The target is an aldo/keto reductase from Actinomycetes, possibly just one domain of it: MTVGLELPHVPVPLAPLVLGTMTFGDTADRSTAAAMVDAALDAGITGVDTANGYAGGESERILAELLPGRRERVVLATKAGIPHPDQGEHAPLSGKGLRAALDGSLKRLGTDHVDLFYLHASAVPPVSSQGTATSPS

The starting design is a 70-residue minibinder: QESNYIAQVFFEKEGDKLYAYFRIFDIKKGKFKEIREEPNSKDEMKDFILKYFKSVEGKGLLYFNYDFFR

The binder's first strand pairs with the target's strand at Val18 to Gly20. Its helix lies against the target's helix from Ala35 to Ala43, and a loop reaches toward the target's Tyr118 and His120. All structures and binding outcomes here come from computation, not measurement. Each mutant is compared with the baseline, the best design so far, beginning with the starting design.

With Met45 to Tyr, the binder's predicted hold on the target is much weaker. The methionine sits in the binder's helix against the target's Ala35, and the mutant has no reliable placement. A rigid ring may not fit where a flexible chain does.

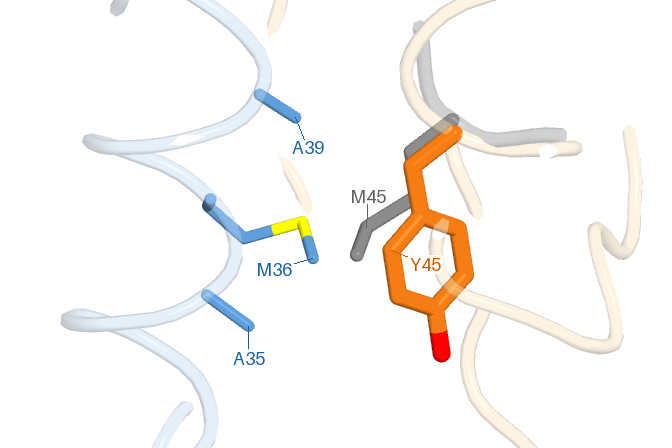
Met45 to Tyr near the target's Ala35, Met36 and Ala39, with the old side chain gray, the new one orange and target residues blue. Only one of the repeated predictions is pictured each time, with dashes for its possible hydrogen bonds; a bond that most other predictions lack is treated as absent in the text.

With Tyr63 to Gln and Phe69 to Ile introduced, predicted affinity holds about steady. Loop position 63 makes no lasting contact either way, and Phe69 only grazes the target's Met22. The binder shifts, but there is little contact here to lose.

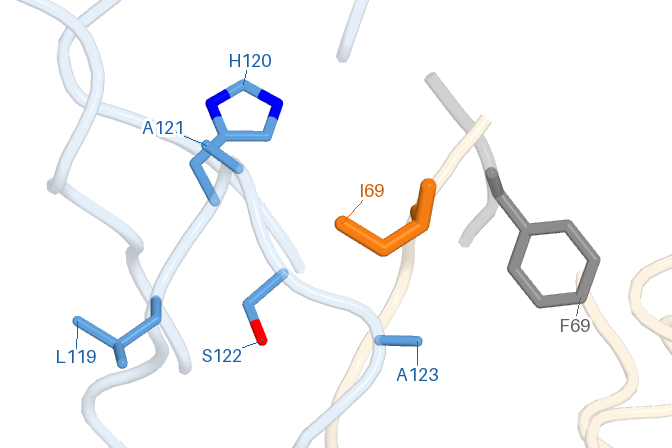
Phe69 to Ile near the target's Leu119 to Ala123, with the old binder overlaid on the new pose.

The modelled interaction of the Ile49 to Val, Tyr66 to Asn mutant loses strength. In the binder's helix, Ile49 rests against the target's Ala39, Ala40, Ala43 and Ile45, while the shorter valine keeps only Ala43 and Ile45. The binder's Lys46 also leaves Ala43, and loop position 66 trades faint contact with the target's Tyr118 for Ser122 and Pro126. Thinner hydrophobic packing is a plausible cause, though neither substitution is tested alone.

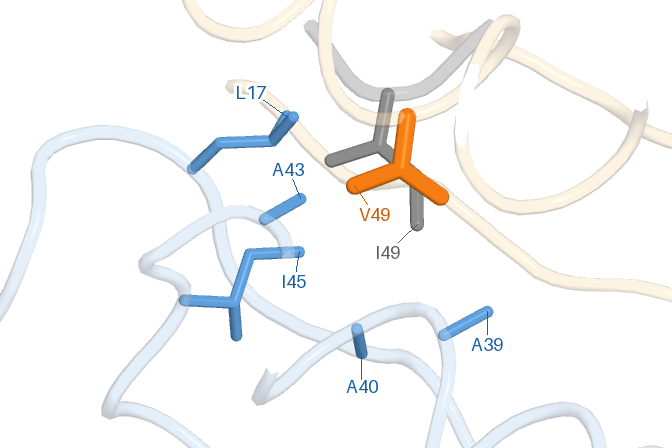
Ile49 to Val among the target's Ala39, Ala40, Ala43 and Ile45.

Once Lys13 becomes Gln, the binder is expected to bind more loosely. This strand position keeps its backbone hydrogen bond to the target's Thr27 and its packing on Thr32, and adds hydrogen bonds to Thr32 and the Asp29 backbone. However, the binder's Lys46 loses the target's Ala43 and its Phe64 loses Leu116, which may outweigh the local gain.

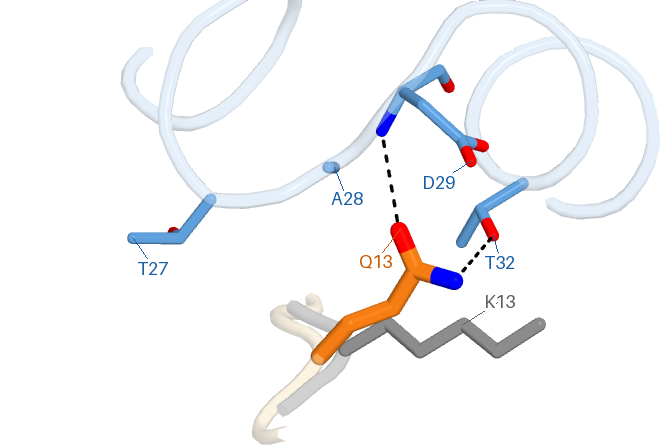
Lys13 to Gln beside the target's Thr27, Asp29 and Thr32.

For Glu12 to Met with Lys13 to Arg, the predicted call is sharply reduced binding. Glu12 normally touches the target's Thr23 and hydrogen-bonds to Thr27, a bond methionine's side chain is poorly suited to make. The mutant has no dependable pose, and either substitution could be responsible.

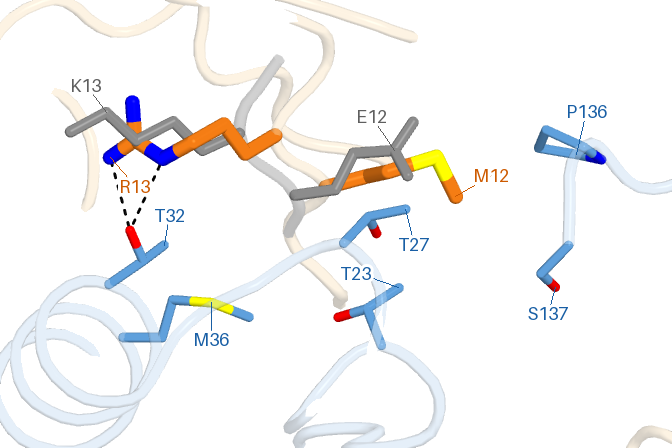
Glu12 to Met and Lys13 to Arg near the target's Thr23, Thr27 and Thr32.

In the Leu50 to Val mutant, the computed hold is weaker. Leucine packs from the binder's helix onto the target's Ala43, which valine hardly reaches. The binder moves, losing Glu12's hydrogen bond to Thr27, Lys13's contact with Thr32 and Lys46's with Ala43. The longer side chain may help seat the whole interface.

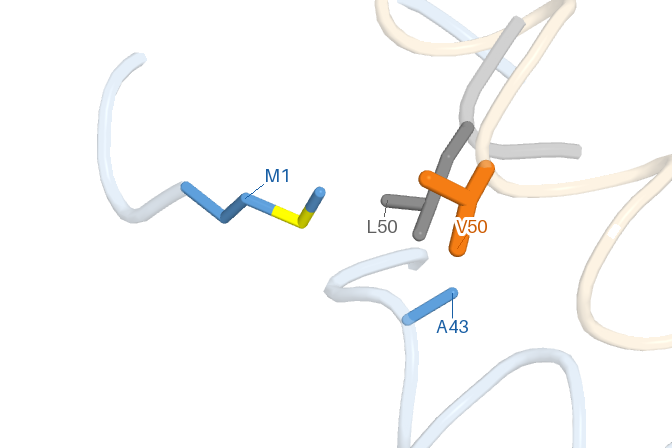
Leu50 to Val beside the target's Ala43.

With Glu12 to Gln and Phe64 to Leu, predicted affinity falls steeply, and no convincing pose emerges. One substitution removes the charge beside the target's Thr27. The other removes a loop ring nestled among the target's Leu14, Val18, Leu116 and Tyr118. Their effects cannot be separated.

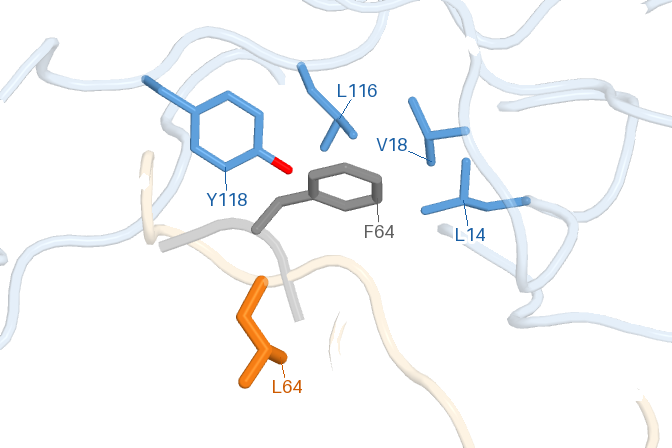
Phe64 to Leu among the target's Leu14, Val18, Leu116 and Tyr118.

The Gln8 to Tyr mutant roughly keeps the baseline's predicted strength. This strand position swaps contact with the target's Gly20 for Val18 as the binder shifts, apparently an even trade.

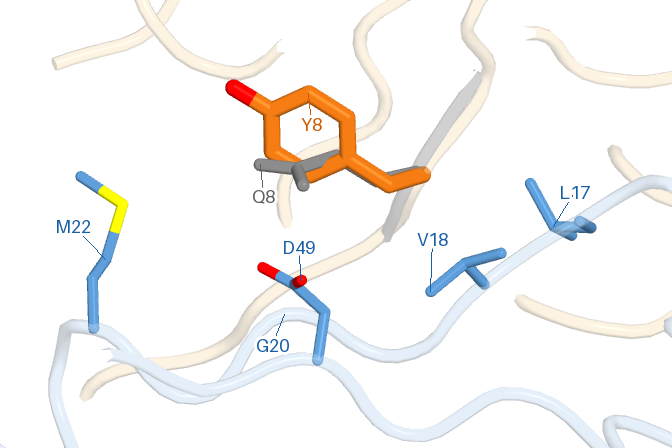
Gln8 to Tyr near the target's Val18 and Gly20.

When Gln8 becomes Leu, the binder is expected to bind much as before. Leucine also moves from the target's Gly20 to Val18, so this hydrophobic contact seems to add little.

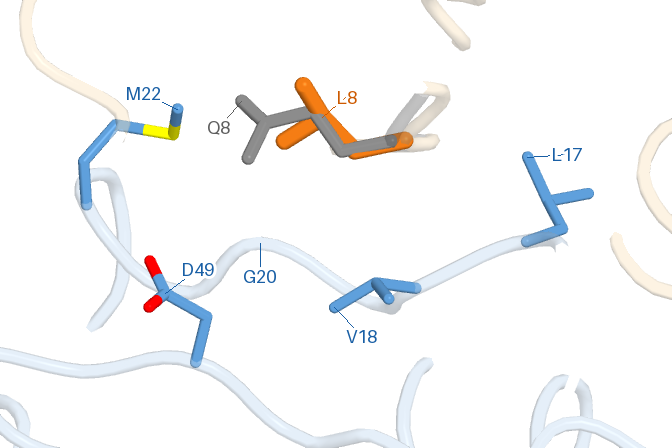
Gln8 to Leu near the target's Val18 and Gly20.

For Gly30 to Lys with Leu61 to Ile, the prediction is enhanced binding. In the binder's loop, Leu61 only brushes the target's Pro16, whereas isoleucine packs against both Pro16 and Leu5 in a shifted pose. Position 30, on the third strand, goes from skimming the target's Ser129 to no stable contact. The new nonpolar packing is a likely but unisolated cause. Both substitutions enter the baseline.

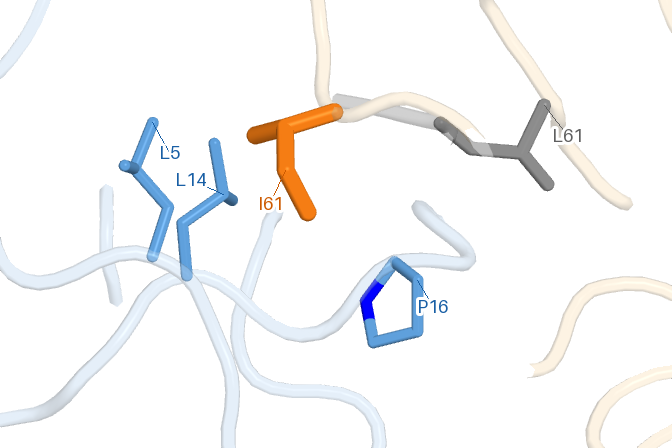
Leu61 to Ile near the target's Leu5, Leu14 and Pro16.

With Val56 to Asp and Phe69 to Tyr, the predicted hold is far weaker. Helix position 56 loses the target's Pro16, and position 69 loses Phe117, its partner in this baseline. The binder shifts, and its Glu12 leaves the target's Thr23. A carboxylate is a poor match for proline's nonpolar ring, though the tyrosine may contribute too.

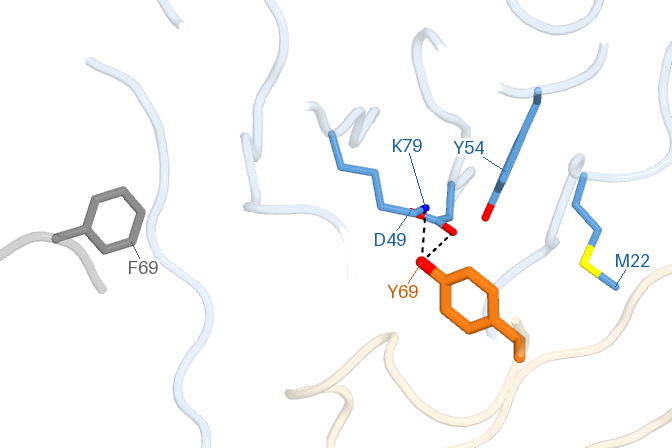
Phe69 to Tyr near the target's Met22, Tyr54 and Lys79, with the old binder overlaid on the new pose.

With Val56 to Ile introduced, computed affinity rises. Isoleucine keeps the target's Pro16 and reaches Leu17 as well, suggesting that this patch rewards a slightly larger hydrophobic side chain. The gain comes despite a shift that takes the binder's Ala7 backbone hydrogen bond and Gln8 packing away from the target's Val18. This mutant becomes the baseline.

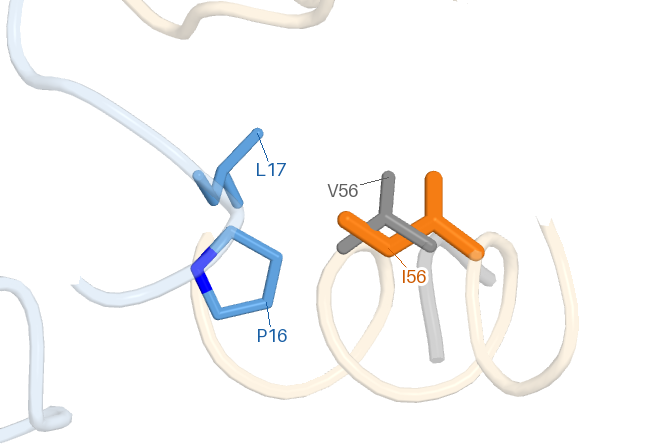
Val56 to Ile against the target's Pro16 and Leu17.

The modelled interaction of the Gln8 to Phe, Lys13 to Gln mutant loses a great deal of strength. In the baseline, Gln8 only skirts the target's strand and Asp49, while Lys13 holds Thr27 and Thr32. The mutant cannot be placed reliably, leaving no new contacts to interpret.

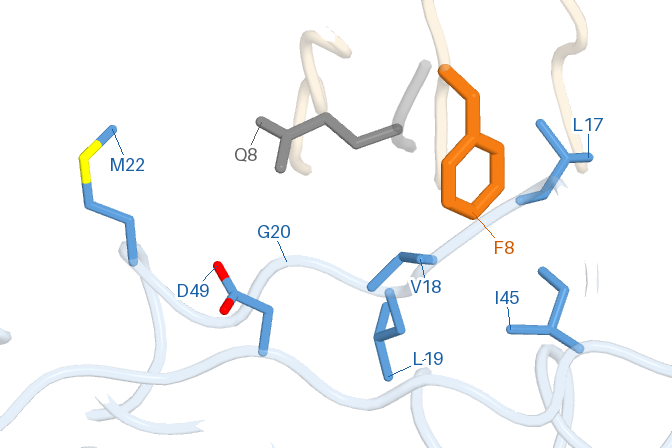
Gln8 to Phe near the target's Leu17 to Gly20, Met22 and Asp49.

With Gln8 to Phe alone, the binder is expected to bind far more loosely, again without a trustworthy pose. This substitution is therefore enough for a large loss. Glutamine's faint contacts do not explain why, and tyrosine was tolerated here in the starting design.

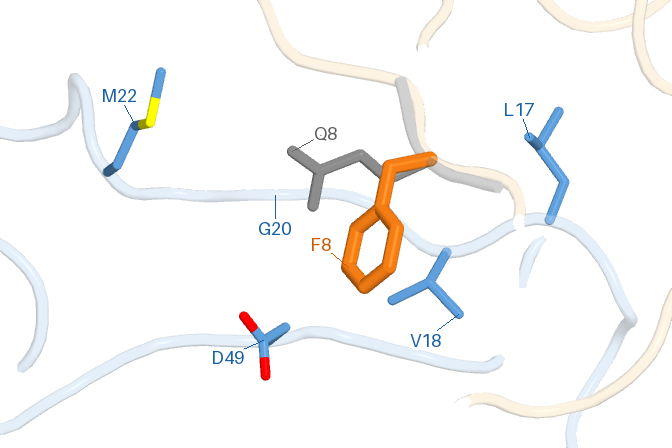
Gln8 to Phe beside the target's Val18, Gly20 and Asp49.

For Lys46 to Glu, the predicted call is greatly reduced binding, with no settled pose. The lysine lies in the binder's helix against the target's Asp42 and Ala43. Reversing its charge probably creates repulsion with Asp42, on a helix that also carries Asp38.

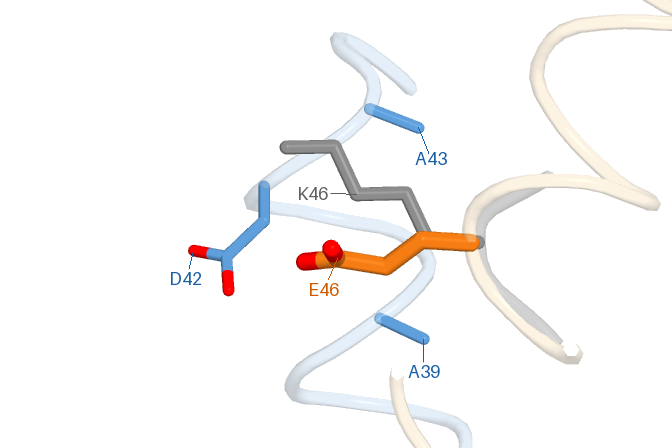
Lys46 to Glu facing the target's Ala39, Asp42 and Ala43.

In the Gln8 to Tyr, Phe69 to Tyr mutant, the predicted hold is about unchanged. The binder shifts and Tyr8 meets the target's Val18, while position 69 has no persistent contact before or after. Ring size alone thus seems not to explain the Phe8 result. Tolerance of Tyr69 here also points toward Asp56 as the earlier problem, although the baseline differs.

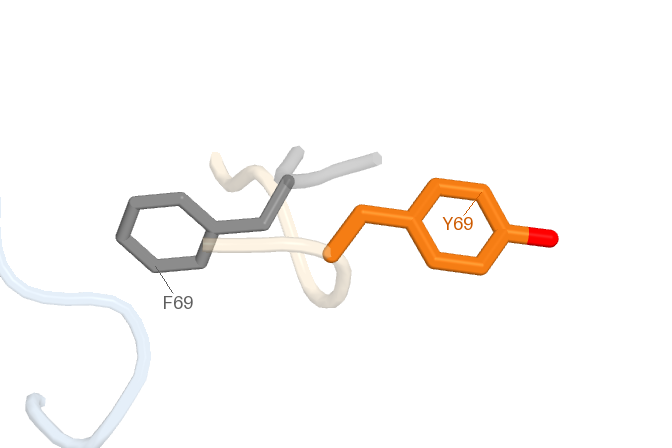
Phe69 to Tyr, with the old binder overlaid on the new pose and no target residue close enough to draw.

With Glu12 to Ile and Tyr63 to His, computed affinity drops sharply. Isoleucine only grazes the target's Thr23 and Thr27, and the side-chain hydrogen bond is gone. In the shifted pose, His63 keeps tyrosine's contact with the target's Leu14 and adds Leu5. The contacts implicate position 12 without isolating it.

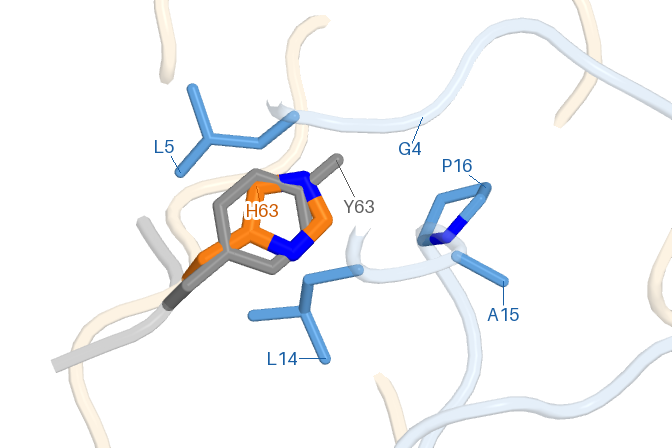
Tyr63 to His near the target's Leu5, Leu14 and Pro16.

The Asp43 to Glu mutant keeps about the same predicted strength. The pose moves, but neither side chain at this binder helix position engages the target steadily, and the charge is preserved.

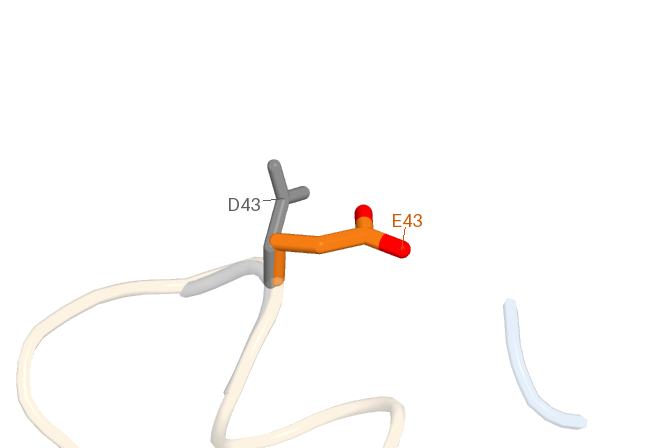
Asp43 to Glu, with no target residue close enough to draw.

The best design carries Gly30 to Lys, Leu61 to Ile and Val56 to Ile. It is predicted to bind far better than the start, with a confidently modelled interface: QESNYIAQVFFEKEGDKLYAYFRIFDIKKKKFKEIREEPNSKDEMKDFILKYFKSIEGKGILYFNYDFFR

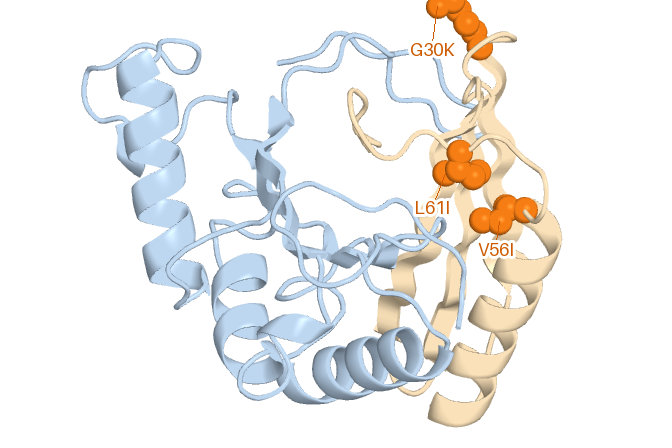
The final complex, with the target pale blue, the binder pale orange and side chains that differ from the start as orange spheres.

The predictions favor a binder whose strand pairs with the target's Val18 and Gly20 through the Val9 backbone, with Phe10 and Phe11 covering nearby nonpolar residues. Glu12 and Lys13 are best kept beside the target's Thr27: every replacement fared worse, although Glu12 never changed alone.

On the binder's helix, they favor flexible Met45 and full-length Ile49 and Leu50 against the target's alanines, with positive Lys42 and Lys46 facing its Asp38 and Asp42. Around the target's Pro16 and Leu17, they favor hydrophobic packing from Phe53, Ile56 and probably Ile61. Binder positions 43 and 69 appear more forgiving.

The changes to avoid, by these predictions, are tyrosine at binder position 45, negative charge at 46 and probably 56, shortening 50 and probably 49, and phenylalanine at 8.